Tuning a minibinder against Alistipes cytosine deaminase

The target is a cytosine deaminase from Alistipes, possibly just one domain of it. The site is mostly loops, with some strand and helical residues, and the binder is a helical chain of 78 residues.

Target sequence: MPQLRKIASNLLWTPQGWVRHPLVGLAGDGSVRSVASCPEPDRLAFVEFRAGVLVPDFPVDFRAVFERFRAAPARPLDEWLPSVVTPGRGVLVLISGLDYDSLQPTAFTRIERL

Starting binder: MSPENKELLRRARAANEELQIFMAKYGPGQKSPEGITAETFYEILDRFIYNLIKGEITPDRKARDKETLELAEKFLAQ

Computed backbone of the complex, before any changes:
């Protein structure tokens, strides 16, 4: 009962590897309390689906940090993320509008804090 | 990937590109006659695209997502 939100998405990045079809439980302070793989989130009550890639422990100045990624020569998101993520520090973000084949940004790629 | 799934992927990508342009112009909350918002279409089809690419789609989910794609295409054509 310490979890306030359950968020499902397509992908979650961690330093240990990708989690496909993640189901993330958030506490009231926005911290990630649980991560599981849930391929059928539509069958669950009280789950919010957000399309994209979840990234825990992203820098709190996420807009400025992400704009550096967009402004640099194109590279896959997972090649860049280790350079900016510090495990145990930061916020959960959703990165949406990526090209899933290349994991590179498109004109519509955006970031938001959850 | 099967020829059917390749075509569905092409259609879903095209629809989602149009939905992104549509949402930028008219807002994410614009609704189809069925009451589905542009944003909801986008999120469902984004998951469909991902699952098609990864080959992680059940026949039941595929059928539901094909129906959503058809509704989104109709919405965008009006």
């Amino acid at each position: 009962m310490p979890q306030l939100r359950k968020i499902a998405s397509n992908l979650l990045w961690t330093p240990q590897g990708w989690v496909r079809h993640p189901l993330v439980g958030l506490a009231g302070d926005g911290s990630v309390r649980s991560v599981a793989s849930c391929p059928e989130p539509d069958r669950l009550a009280f789950v919010e689906f957000r399309a994209g890639v979840l990234v825990p422990d992203f820098p709190v100045d996420f807009r400025a940090v992400f704009e550096r990624f967009r402004a640099a020569p194109a590279r896959p998101l997972d090649e860049w993320l280790p350079s900016v993520v510090t495990p145990g520090r930061g916020v959960l973000v959703l990165i949406s509008g990526l090209d899933y084949d290349s994991l590179q940004p498109t004109a519509f790629t955006r970031i938001e804090r959850l | 990937m099967s020829p059917e799934n390749k075509e569905l992927l092409r259609r879903a990508r095209a629809a989602n590109e149009e939905l992104q342009i549509f949402m930028a112009k008219y807002g994410p909350g614009q609704k189809s006659p069925e009451g589905i918002t542009a944003e909801t279409f986008y999120e469902i089809l984004d998951r469909f695209i991902y699952n098609l690419i990864k080959g992680e789609i059940t026949p039941d989910r595929k059928a539901r997502d094909k129906e959503t794609l058809e509704l989104a295409e109709k919405f965008l054509a009006q």

All structures and effects of sequence changes here are computed, not measured. Every substitution is in the binder, and each mutant is compared with the template, the best design so far.

Glu43, in the binder's second helix, forms a salt bridge with the target's Arg50 and rests against Ala51. Is E43N likely to hurt the interaction? No, it is predicted to help, and this mutant becomes the template. Asn43 gives up the salt bridge but hydrogen-bonds to the backbone of the target's Phe49 and Ala51, lying against both. A short amide seems well suited to this exposed backbone.

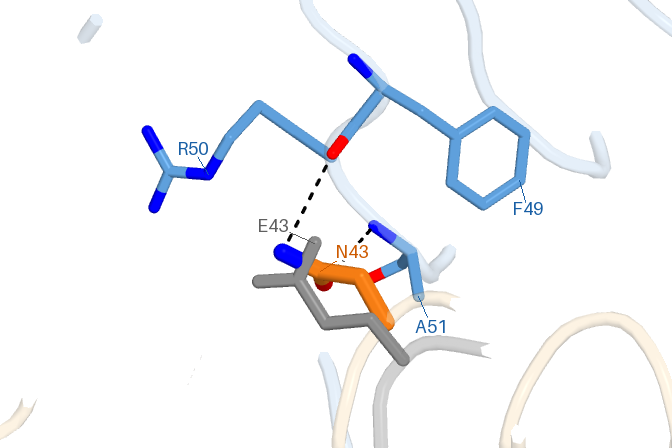
E43N beside the target's Phe49, Arg50 and Ala51, with the old side chain gray, the new one orange and target residues blue. These views use one predicted model apiece and draw its polar contacts as dashes; a bond that most other predictions lack is treated as absent in the text.

Is there any predicted binding penalty from N43L, which replaces that backbone-bonding amide? Yes, a large one, and the mutant cannot be placed reliably on the target. Leucine is similar in size but its side chain cannot hydrogen-bond, so polarity probably matters here.

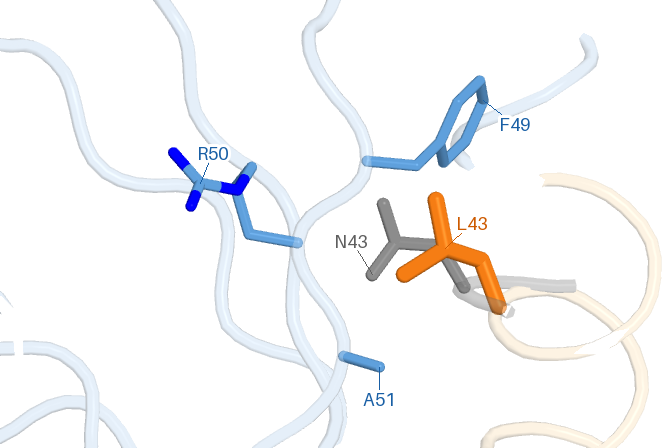
N43L beside the target's Phe49, Arg50 and Ala51.

Asp46, on the same binder helix, hydrogen-bonds to the target's Asn10 and Tyr100 and sits against Ala51 and Tyr100. Would D46S be worth keeping? No, predicted binding falls sharply, and no dependable complex emerges. Serine is probably too short to span both hydrogen-bond partners.

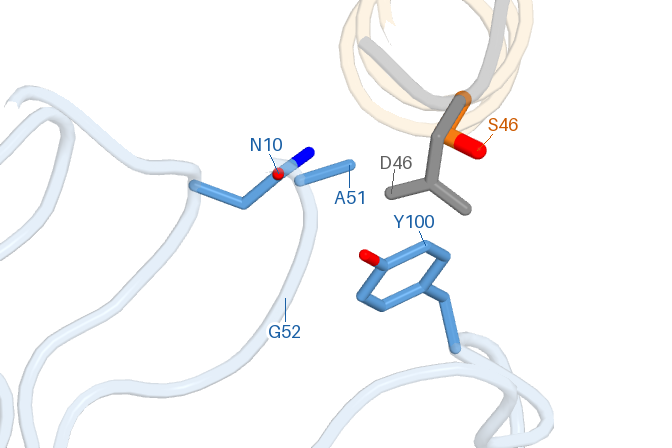
D46S with the target's Asn10, Ala51, Gly52 and Tyr100.

The binder's Ile21, in the first helix, touches the target's Phe108. In the second, Glu39 grazes the target's Arg50, and Tyr50 nestles among Asn10, Leu11, His21 and Tyr100. Should I21V+E39M+Y50F be a priority? Yes, predicted binding rises, and this becomes the template. Val21 and Phe50 keep their predecessors' partners, while Met39 finds no lasting one. The binder's Lys54 now leans on the target's Arg20, and Asn43 loses its snug fit against Phe49. The pocket may prefer a ring without a hydroxyl, but no single substitution can be credited.

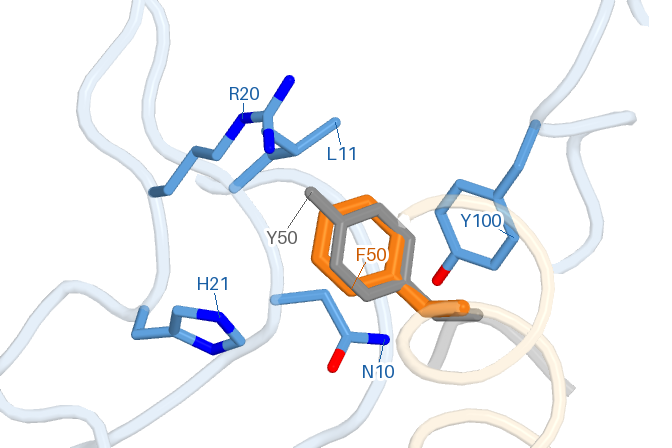
Y50F among the target's Asn10, Leu11, Arg20, His21 and Tyr100.

How does F50W, which enlarges the ring in that same pocket, compare with the template? It is predicted to underperform badly, with no trustworthy binding arrangement. A space that accepts phenylalanine or tyrosine is probably too tight for tryptophan's double ring.

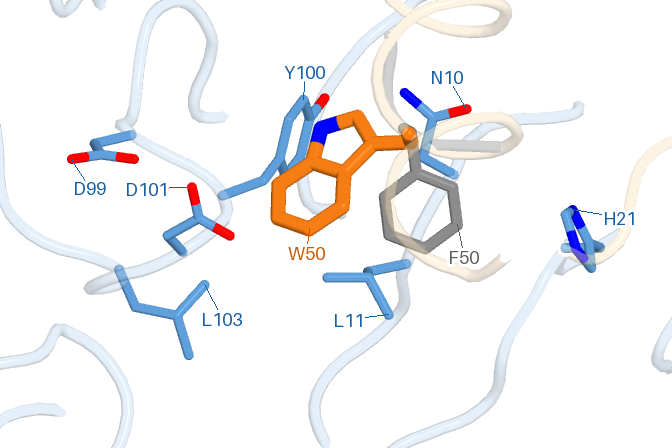
F50W laid onto the earlier design's pose, with the target's Asn10, Leu11, His21, Tyr100 and neighbors.

Lys54, late in the binder's second helix, lies against the target's Arg20, positive charge beside positive charge. Were the binder to carry K54D, how would it fare? Likely on par with the template, which stays. Asp54 makes a salt bridge with Arg20, but the binder's Glu56 loses its hydrogen bond to the target's His21. The gain and loss may cancel.

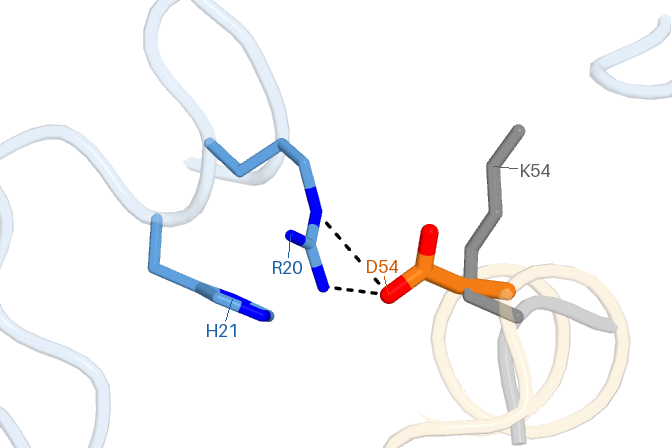
K54D near the target's Arg20 and His21.

Is K54Q, replacing the same lysine beside the target's Arg20, likely to weaken the interaction? No, it should strengthen it, and the mutant is the new template. Gln54 hydrogen-bonds to Arg20, and the binder's Gln20 gains a hydrogen bond to the target's Arg110. A neutral amide may relieve the repulsion without putting a second negative charge near the binder's Glu56.

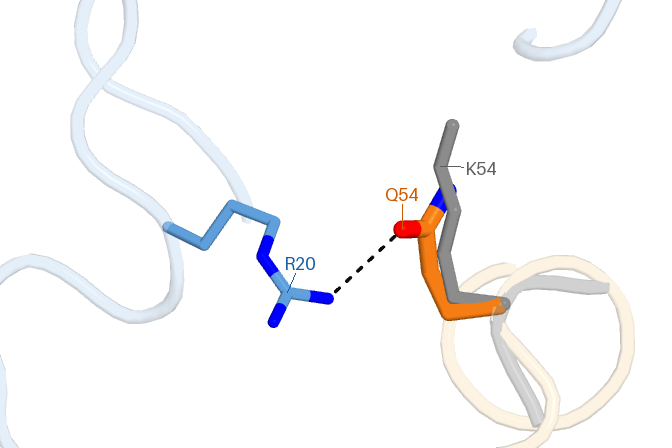
K54Q beside the target's Arg20.

Arg47, in the binder's second helix, pairs with the target's Asp42 and lies along Phe49. Does R47S carry a predicted penalty? Yes, so the template stays. Ser47 still touches Phe49 and hydrogen-bonds to the target's Asn10, but that apparently cannot replace the salt bridge made by a long, charged side chain.

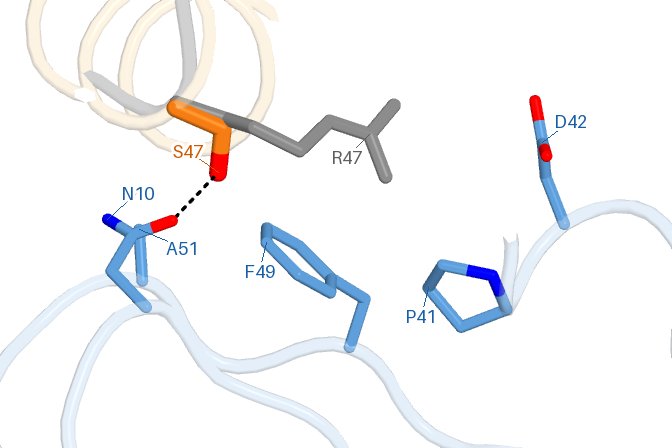
R47S with the target's Asn10, Pro41, Asp42, Phe49 and Ala51.

The binder's Met39 and Leu45 have no regular target partners, while Glu56, in the loop after the second helix, pairs with the target's Arg20. Would M39E+L45A+E56D be worth adopting? Yes, predicted binding improves, and all three carry forward. Glu39 forms a salt bridge with the target's Arg50, and Ala45 stays clear of the interface. Asp56 holds Arg20 and also hydrogen-bonds to His21, while the binder's Asn43 regains a hydrogen bond to the target's Phe49 backbone. The shorter acid may fit its two partners better, though its share of the gain is unknown.

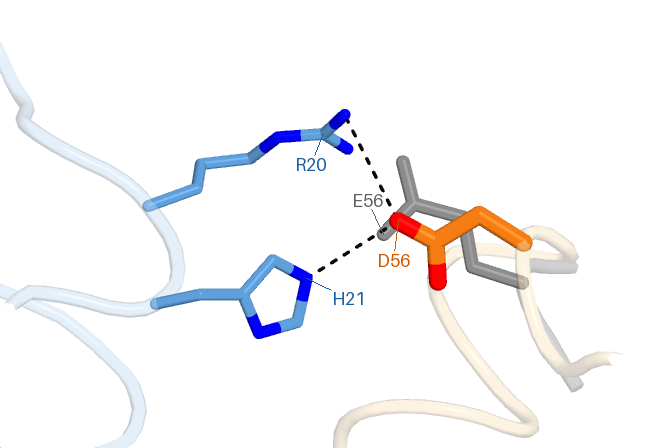
E56D beside the target's Arg20 and His21.

Glu17, in the binder's first helix, rests on the target's Phe108. Does E17G deserve priority? Not particularly; predicted binding is about unchanged, and the template stays. Gly17 loses the contact, suggesting that it contributes little.

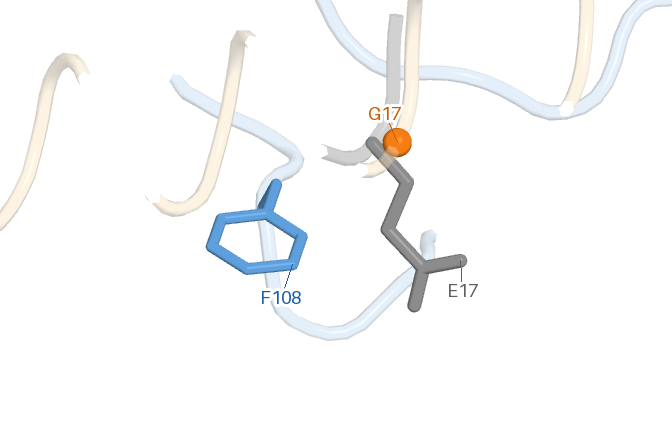
E17G near the target's Phe108.

The binder's Gln20 and Val21 both touch the target's Phe108, and Gln20 also bonds to Arg110. The binder's Asn51 only brushes the target's His21. How does Q20W+V21I+N51E measure up? It probably underperforms the template. Trp20 keeps Phe108 but loses the hydrogen bond, and Ile21 slips out of contact. Glu51 settles against His21, and the binder's Ile53 against the target's Asp101. Losing the Arg110 bond may matter, but the three effects cannot be separated.

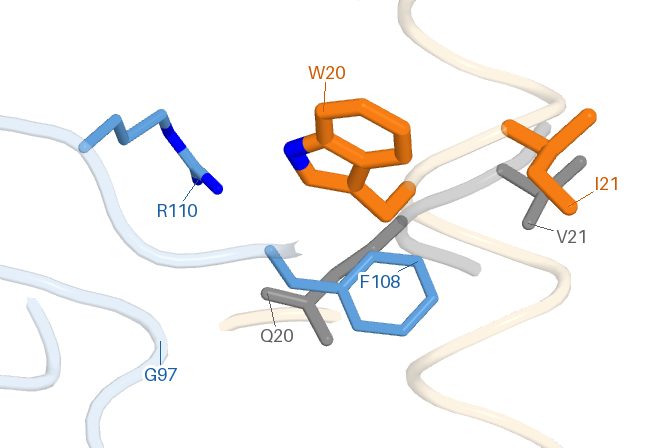
Q20W+V21I with the target's Gly97, Phe108 and Arg110.

Along the binder's second helix, Glu39 pairs with the target's Arg50, Asp46 bonds to Asn10 and Tyr100, and Arg47 pairs with Asp42. How would a binder with E39R+D46K+R47K fare? Likely far worse than the template, with no credible complex predicted. Arg39 would bring like charges together, and lysine cannot accept hydrogen bonds as Asp46 does. Given the D46S result, losing Asp46 could be enough to explain this.

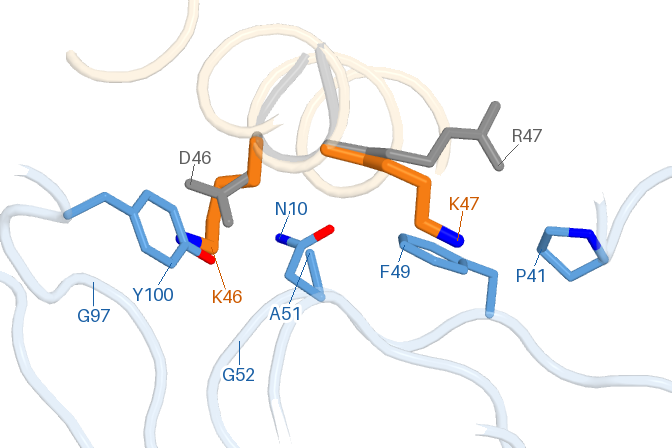
D46K+R47K laid onto the earlier design's pose, with the target's Asn10, Pro41, Phe49, Tyr100 and neighbors.

The binder's Phe50 fills its pocket, and Ile53 skims the target's Tyr100 and Asp101. Arg61, in the third helix, bonds to the target's Pro39 backbone and pairs with Glu40. Is F50Y+I53V+R61Q likely to hurt the interaction? Yes, it probably does. Tyr50 loses the target's His21, which instead bonds to the binder's Asn51, and Val53 only grazes Asp101. Gln61 trades both its partners for a hydrogen bond to the target's Asp42, which the binder's Asp65 now approaches with like charge. Tyrosine was tolerated at the start, so the changes around position 61 may bear part of the cost.

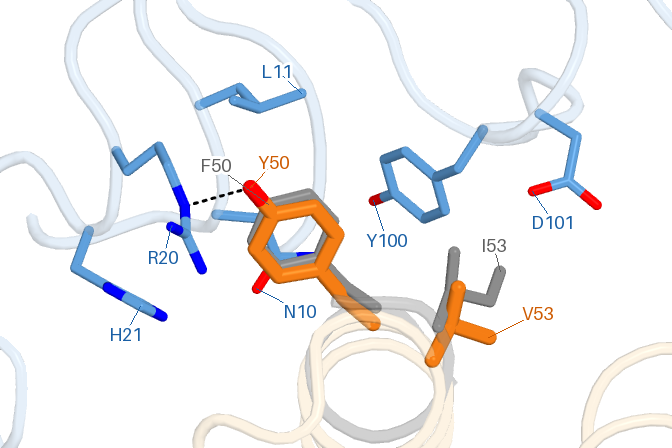
F50Y+I53V with the target's Asn10, Leu11, Arg20, His21, Tyr100 and Asp101.

Any predicted penalty from E39I, replacing the glutamate paired with the target's Arg50? None, and no bonus either, so the template stays. Ile39 has no consistent partner. The salt bridge therefore looks dispensable, hinting that the earlier M39E+L45A+E56D gain came from the other substitutions.

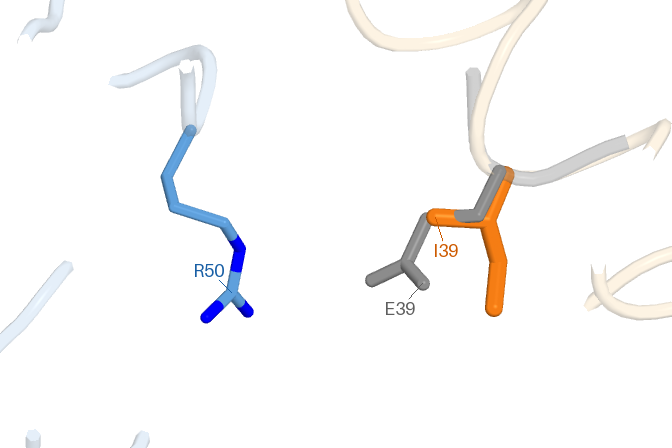
E39I near the target's Arg50.

Asp60, in the binder's third helix, makes only a glancing contact with the target's Arg43. Would D60P be worth keeping? Not especially; predicted binding hardly changes, and it is not adopted. Pro60 sits away from the target, and the binder's Arg61 loses its salt bridge to the target's Glu40. Neither contact seems essential, perhaps because the binder's Arg64 also pairs with Glu40.

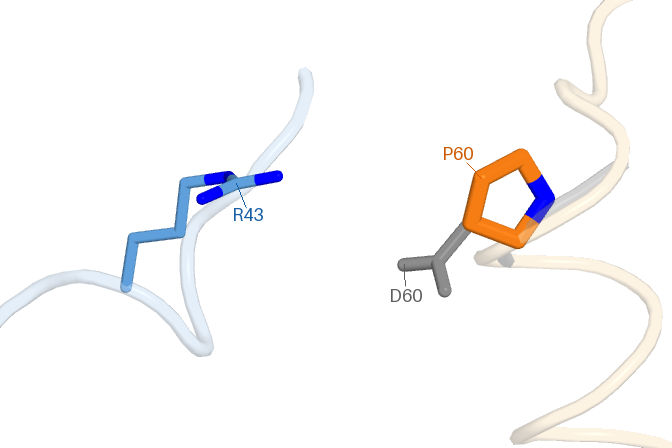
D60P near the target's Arg43.

The binder's Val21 touches the target's Phe108, Thr58 in the loop brushes Glu40, and Arg64 in the third helix pairs with that glutamate. Should V21P+T58S+R64D be prioritized? No, predicted binding falls. Pro21 scarcely reaches Phe108, Ser58 and Asp64 have no lasting partners, and Arg61 also lets go of Glu40. Losing both salt bridges could explain the decline, as could proline disturbing the first helix.

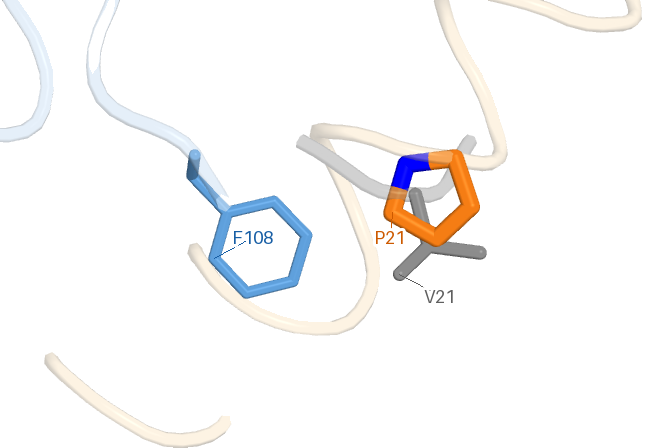
V21P near the target's Phe108.

The best design overall is the template reached with M39E+L45A+E56D, and it is predicted to bind far better than the start, with a confidently modelled interface. Its net changes are I21V+E43N+L45A+Y50F+K54Q+E56D.

Final binder: MSPENKELLRRARAANEELQVFMAKYGPGQKSPEGITAETFYNIADRFIFNLIQGDITPDRKARDKETLELAEKFLAQ

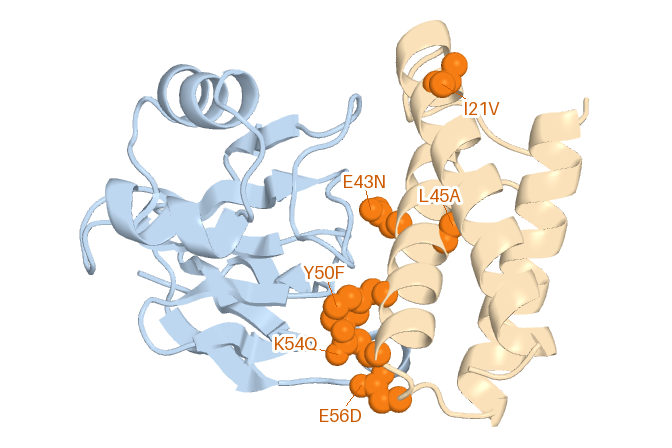
The final complex, with the target pale blue, the binder pale orange and side chains that differ from the start as orange spheres.

What does this target want from a binder? The predictions favor an interface centered on the second helix. That means a short amide at binder position 43 for the target's Phe49 and Ala51 backbone, aspartate at 46 for Asn10 and Tyr100, and arginine at 47 for Asp42. Position 50 suits a single aromatic ring, phenylalanine in the best design, among the target's Asn10, Leu11, His21 and Tyr100. The target's Arg20 is best met by neutral glutamine at 54 beside an acid at 56.

With less certainty, since the evidence comes from combined substitutions, the predictions favor keeping the binder's Gln20 and Val21 near the target's Arg110 and Phe108, and a positive charge from binder position 61 or 64 near the target's Glu40. Binder positions 17, 39 and 60 appear forgiving. The predictions argue most strongly against leucine at 43, replacing Asp46 and tryptophan at 50, and also disfavor serine at 47.